An aspartate on one helix of the target, a YgiT family zinc finger protein, sits where two loops of a nanobody converge, with a hydrophobic patch close by. Every structure and binding outcome here comes from computation, not measurement.

The target's sequence: MKEQQIHWCDKCNKEVQFEEDKHFIERDETLTFKGETVTVIGAKIPVCHVCNNEITDEKLDTKIMQSAIKLWEEKTGKRFK

The starting nanobody: QVQLVESGGGLVQAGDSLRLSCAASGRISSIYSSGWFRQALGKEREFVAVINAVDGSTYYTDSVKGRFTISRDNAKNTVYLQMNSLKPEDTAVYYCARLRFSTRNVALNASRVIYWGQGTQVTVSS

Computed backbone of the complex, before any changes:
Amino acid sequence: MKEQQIHWCDKCNKEVQFEEDKHFIERDETLTFKGETVTVIGAKIPVCHVCNNEITDEKLDTKIMQSAIKLWEEKTGKRFK
Amino acid sequence: QVQLVESGGGLVQAGDSLRLSCAASGRISSIYSSGWFRQALGKEREFVAVINAVDGSTYYTDSVKGRFTISRDNAKNTVYLQMNSLKPEDTAVYYCARLRFSTRNVALNASRVIYWGQGTQVTVSS
Repeated sequence: MKEQQIHWCDKCNKEVQFEEDKHFIERDETLTFKGETVTVIGAKIPVCHVCNNEITDEKLDTKIMQSAIKLWEEKTGKRFK
Repeated sequence: QVQLVESGGGLVQAGDSLRLSCAASGRISSIYSSGWFRQALGKEREFVAVINAVDGSTYYTDSVKGRFTISRDNAKNTVYLQMNSLKPEDTAVYYCARLRFSTRNVALNASRVIYWGQGTQVTVSS
């Protein structure tokens, strides 16, 4: 069974149901680490299914961060840590 | 439920210092960056400062550089803004914010803020 979660939506001012495989939008996400900018292509950004405002989901957001760190290491030739 | 609560605002004289605090109620992951925005009467909400959750780097709007310092205590899930040498033009409601990943573009764009605090008034009289 898919795990169902409850997340806070600041715009709706309430908790909303969240499903990781449904409640996201895709966009390119630009991040800067230690002065270098990278872009994660097609990042899945969690959204509220009621109002489409951005919300947090640790699993989806961690995937974006991990992709960005990998791109940063490729761009700079350095280890992030 | 996630709620950000600012404290430390007030009425002060030009040249004074204030320290704002922002405590999170509820669980917010440490992967999210923390920032401060402010809104003066009749103006748009503007970026003030951000601390990047991943590398700890900080960015400031030009008008506060050298006077304001953002810091974070991860153990207390609390973010601070030390405001020194306050000027009347610093008068505003100050909002604590959480952001998905700090970039210069995200830090300058209030539309990318995920969680806002309720705001605390800072008034600096001449």

Numbering is sequential along each chain rather than by an antibody scheme, and mutations are always in the binder. The aspartate is the target's D61, approached by CDR1 and CDR3. Each trial modifies the running best, initially the starting nanobody, and is compared with it.

Is this binder improved by D55E+T103Y? In CDR2, D55 lies against target K34 and hydrogen-bonds to its backbone, while T103 in CDR3 rests on target L31. It appears not; predicted binding worsens. E55 keeps the bond and adds target F33, but Y103 only grazes target E29. Losing the L31 contact may outweigh the gain.

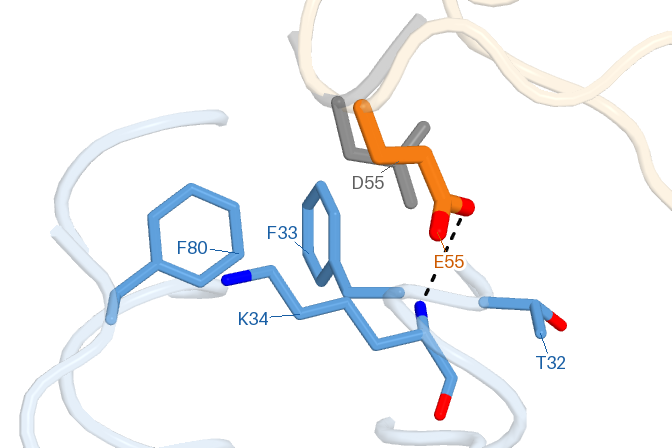
D55E near target F33 and K34, with the old side chain gray, the new one orange and target residues blue. Dashes in these pictures mark polar contacts in a single prediction; the discussion ignores those that don't recur across predictions.

Is Y59N+Y115V worth synthesizing for tighter binding? Y59 in CDR2 has no steady partner, whereas Y115 in CDR3 lies against target W8, D10 and T56, hydrogen-bonding to T56. No, it is predicted to bind worse. The variant cannot be placed reliably, perhaps because valine offers neither tyrosine's broad ring nor its hydroxyl.

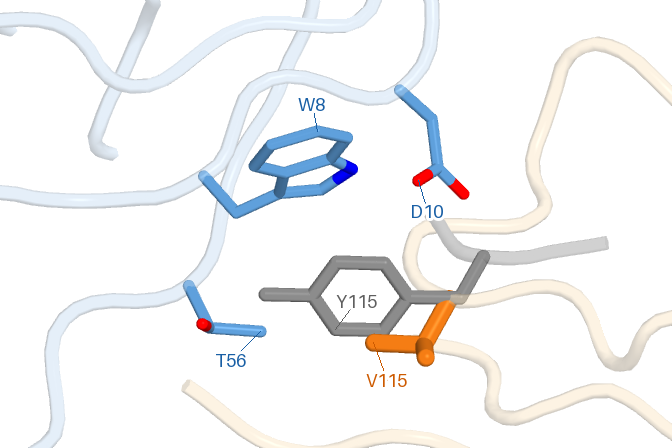
Y115V beside target W8, D10 and T56.

How would you describe the impact of Y32W+R112Y? Y32 in CDR1 touches target T56 and hydrogen-bonds to D61; R112 in CDR3 forms a salt bridge with target E29, near the like-charged R27. Strongly negative, by prediction. No dependable arrangement emerges. Tryptophan may crowd the approach to D61, and tyrosine cannot form the salt bridge.

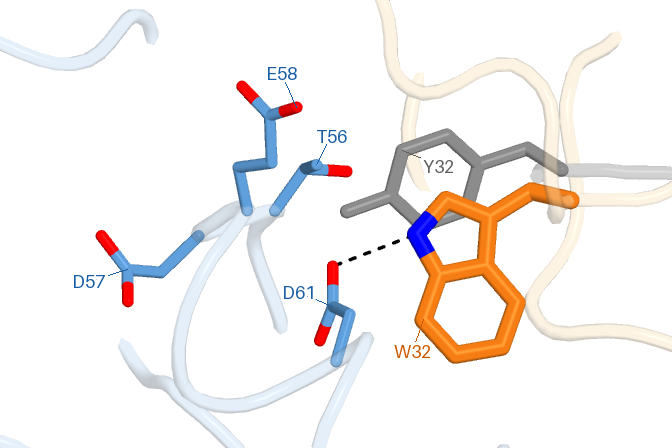
Y32W near target T56, E58 and D61.

S102K+T103R: keep or toss? In CDR3, S102 skims target T32 and T103 rests on target L31. Toss; predicted binding falls sharply. The binder's position becomes uncertain. Two long, charged side chains plausibly fit poorly where this loop runs along a target strand, beside a leucine.

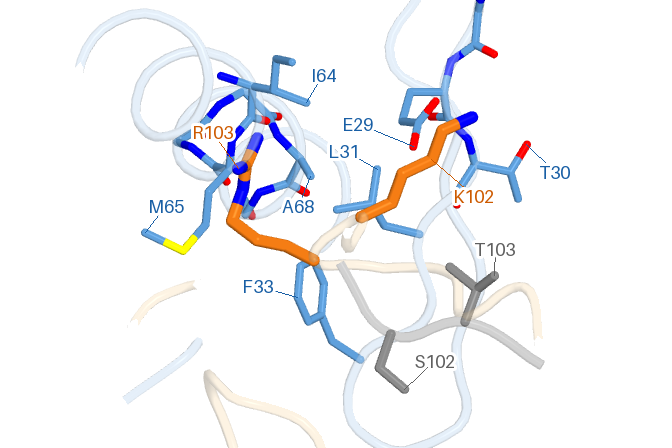
T103R and S102K near target E29, L31 and F33, laid onto the earlier design's pose.

Does I31H+R112L improve the binder? I31 in CDR1 leans against target D61, and R112 pairs with target E29. It appears not; computed binding is far worse. With no trustworthy complex to inspect, we can only note that the arginine's charge is gone again, though histidine could equally be responsible.

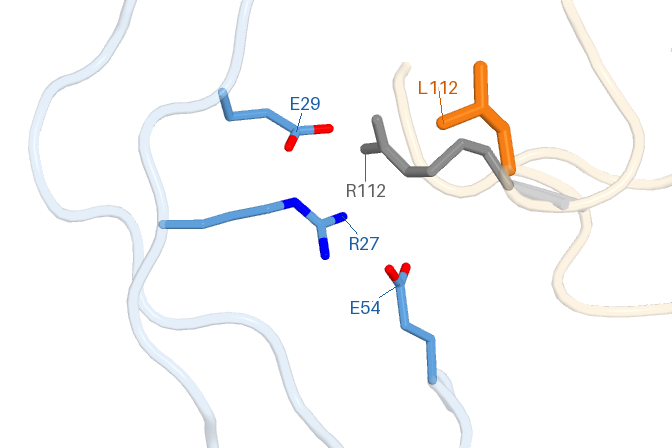
R112L near target R27, E29 and E54, laid onto the earlier design's pose.

Would S29L+I31A+F101L be worth making? S29 in CDR1 hydrogen-bonds to target E58, I31 meets target D61, and F101 in CDR3 nestles among target L31, D61, I64 and M65. No, it is expected to bind much worse. Its placement is unresolved. Leucine probably fills the hydrophobic patch less fully than phenylalanine, but the CDR1 changes may also contribute.

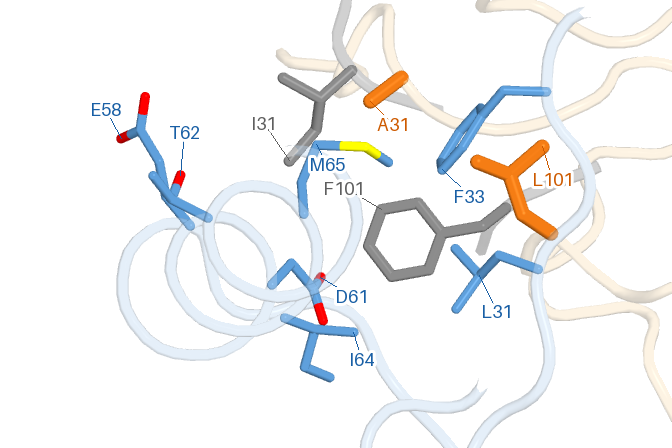
F101L and I31A among target L31, D61, I64 and M65.

What is the impact of Y32K+D55N? Y32 hydrogen-bonds to target D61, and D55 to the backbone of target K34. Very negative, the prediction says. No clear binding geometry survives. Lysine beside an aspartate sounds attractive, but its length may be awkward here, and asparagine removes a negative charge near K34.

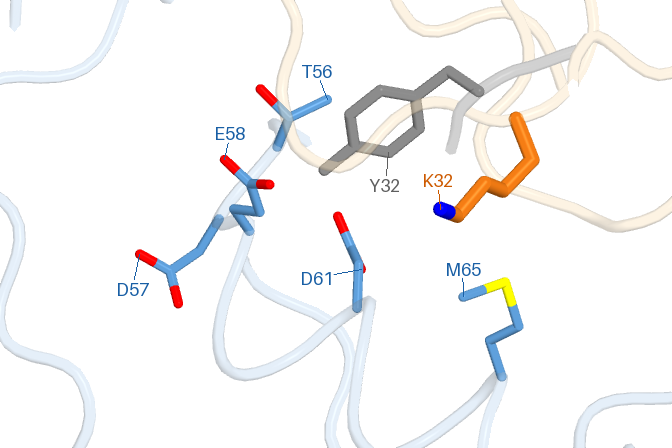
Y32K near target T56, E58 and D61, laid onto the earlier design's pose.

Do we keep or toss Y32R+I114F? Y32 contacts target T56 and D61, while I114 in CDR3 sits against target I55 and T56. Toss; modelled binding worsens greatly. Again the complex is ill defined. Both replacements are large and lie near T56, so crowding is a reasonable guess.

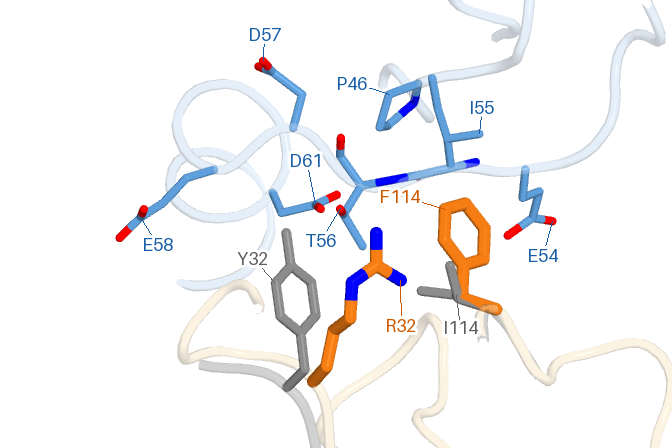
Y32R and I114F around target I55, T56 and D61, laid onto the earlier design's pose.

Is the binder improved by Y32N+T103Y? Y32 lies against target T56 and D61, bonding to the latter, and T103 touches target L31. It appears so; predicted binding improves greatly, and this becomes the running best. N32 preserves the D61 hydrogen bond with much less bulk. Y103 retains L31 and hydrogen-bonds to target E29, while the binder's R112 loses its salt bridge there. T103Y also featured in a losing pair, which suggests that a compact donor at 32 helps, although neither mutation is tested alone.

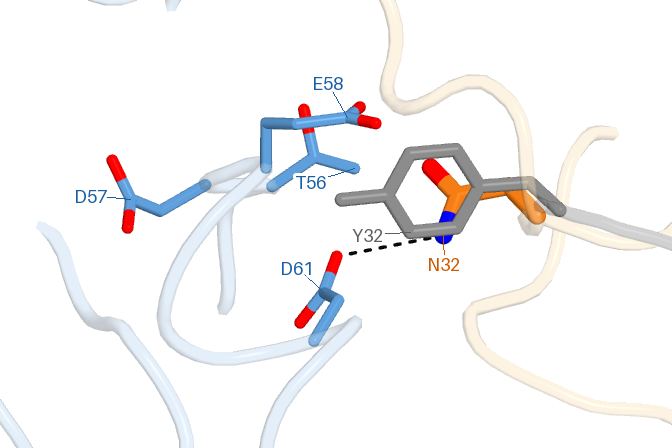
Y32N beside target T56, E58 and D61.

Is N32Y+Y115Q worth synthesizing? N32 bonds to target D61; Y115 covers target W8, D10 and T56 and bonds to the W8 backbone. No, predicted binding is far weaker. Y32 recovers its earlier contacts, but Q115 only brushes W8 and D10, and the binder's V2 loses W8 too. That end of the interface seems to need the ring, though restoring bulk at 32 may also cost something.

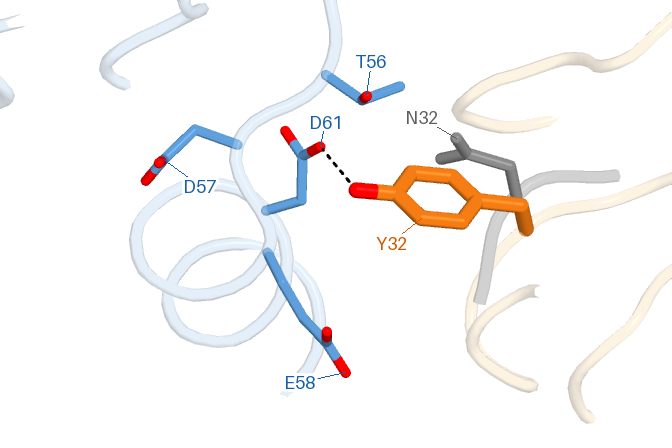
N32Y beside target T56, E58 and D61.

How would you rate the impact of I28Y+R100Y? I28 in CDR1 lightly touches target T56 and E58. R100 in CDR3 forms salt bridges with target E54 and D61, bonds to the I55 backbone and lies along I45 and P46. Strongly negative, as computed. No convincing complex forms, probably because tyrosine cannot bridge two carboxylates as arginine does.

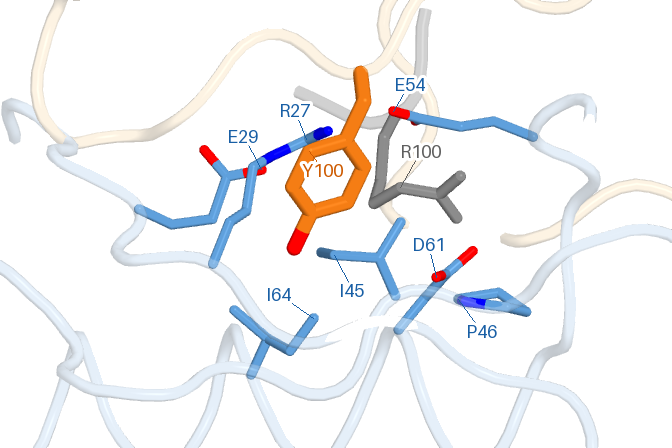
R100Y among target I45, P46, E54 and D61, laid onto the earlier design's pose.

I31R+Y103S: keep or toss? I31 rests against target D61 and M65, while Y103 touches target L31 and bonds to E29. Toss; expected binding drops steeply. R31 gains a salt bridge with target E58 but gives up the isoleucine's contacts, and S103 only skims the strand. A new charge pair apparently does not repay the lost packing.

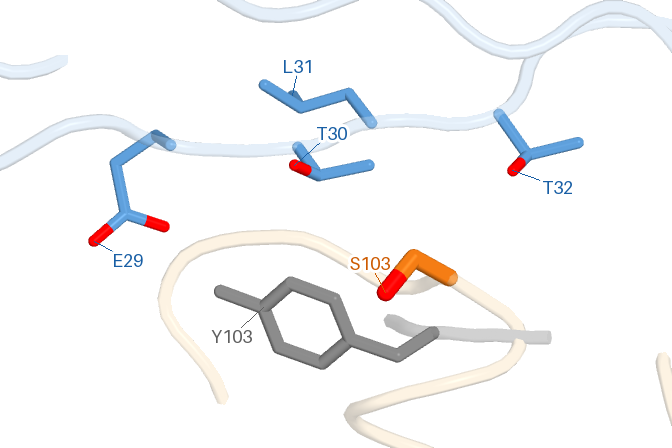
Y103S beside target E29, T30, L31 and T32.

Does S29A+D55E+R104D improve the binder? S29 bonds to target E58; D55 now only grazes target T32, F33 and K34; R104 in CDR3 brushes target T32. It appears so; predicted binding improves, giving a new running best. A29 settles against target E58 and D61, its backbone bonding to T56. E55 reaches target F33 and F80, while D104 stays peripheral. Closer packing may explain the gain, but D55E was also in a losing pair, so credit stays with the combination.

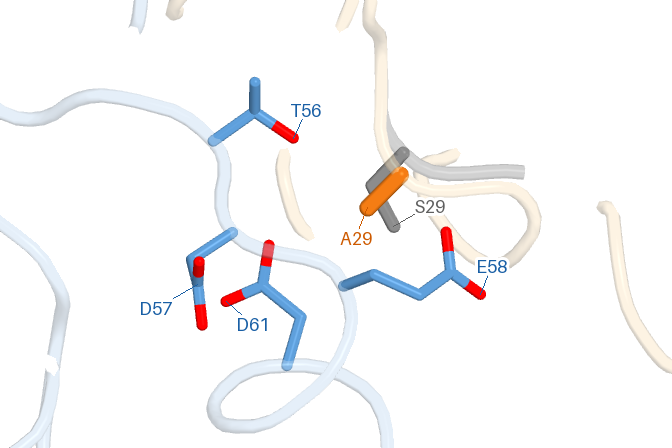
S29A near target T56, E58 and D61.

Should we synthesize A29K+N32K+R100N? A29 fits against target E58 and D61, N32 bonds to target T56 and D61, and R100 bridges target E54 and D61. No, it is predicted to bind far worse. The binder finds no settled position. Two lysines add positive charge, yet presumably cannot reproduce the geometry of the arginine and the small CDR1 residues.

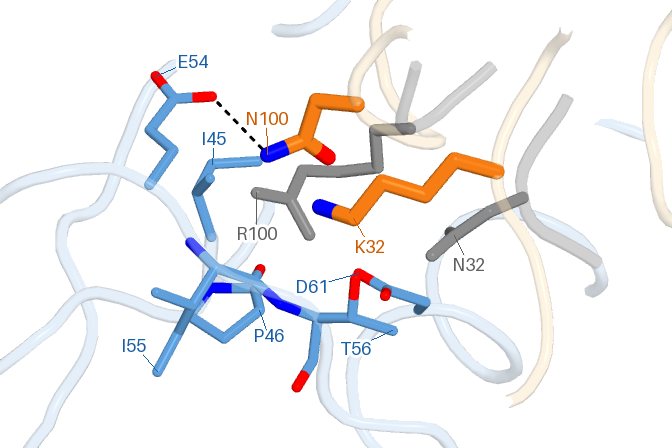
R100N and N32K around target E54, T56 and D61.

What impact does I31M+N32Y have? I31 touches target D61, and N32 hydrogen-bonds to target T56 and D61. Negative, according to the prediction. Both replacements still contact D61, but Y32 lacks the hydrogen bond to T56, and the binder's A29 loses its own bond to T56 and its contact with D61. The larger ring may be nudging CDR1 out of place.

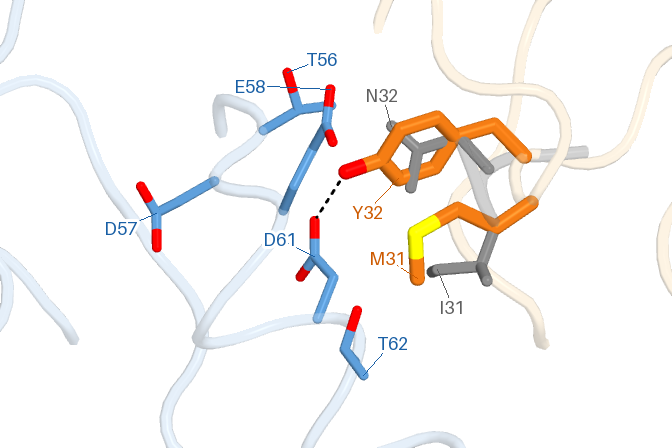
N32Y and I31M near target T56, D61 and T62.

Keep or toss S102A+Y103V? S102 skims target T32, and Y103 by now only grazes target E29 and T30. Keep; predicted binding improves, making this the running best. A102 forms a backbone-to-backbone hydrogen bond with target T32, while V103 makes only light contact. In CDR2, N52, S57 and Y59 gain contacts with target T32 and K34. Compact side chains may let both loops draw closer to the strand.

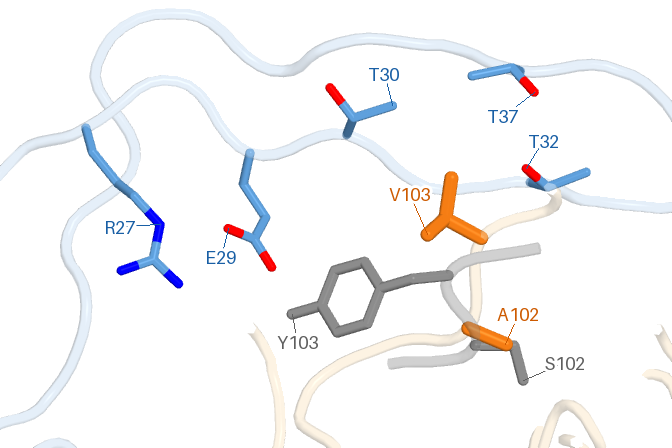
Y103V and S102A beside target E29, T30, T32 and T37.

That variant is the best overall, with a confidently modelled interface and far better predicted binding than the start. It carries S29A+Y32N+D55E+S102A+T103V+R104D.

Its sequence: QVQLVESGGGLVQAGDSLRLSCAASGRIASINSSGWFRQALGKEREFVAVINAVEGSTYYTDSVKGRFTISRDNAKNTVYLQMNSLKPEDTAVYYCARLRFAVDNVALNASRVIYWGQGTQVTVSS

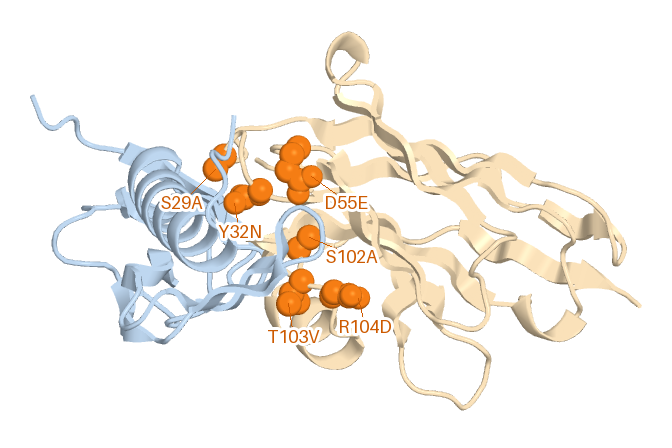
The whole final complex, with the target pale blue, the binder pale orange and side chains that differ from the start as orange spheres.

So what does this target want? Mutations always came in groups, so individual preferences remain inferences. The predictions favor an arginine at binder position 100 spanning target E54 and D61, and a phenylalanine at 101 over target L31, I64 and M65. They favor tyrosine at 115 against target W8, D10 and T56, and arginine at 112 near target E29.

Around those anchors, they favor a close fit: alanine at binder position 29, isoleucine at 31, and a small neutral donor at 32 for target T56 and D61. Along the target's strand, compact residues at binder positions 102 and 103 accompany backbone hydrogen bonding, while glutamate at 55 reaches target F33, K34 and F80. The changes to avoid are replacing the anchors, adding bulk at 32, and putting lysine or arginine into CDR1 or positions 102 and 103 simply because acidic target residues lie nearby.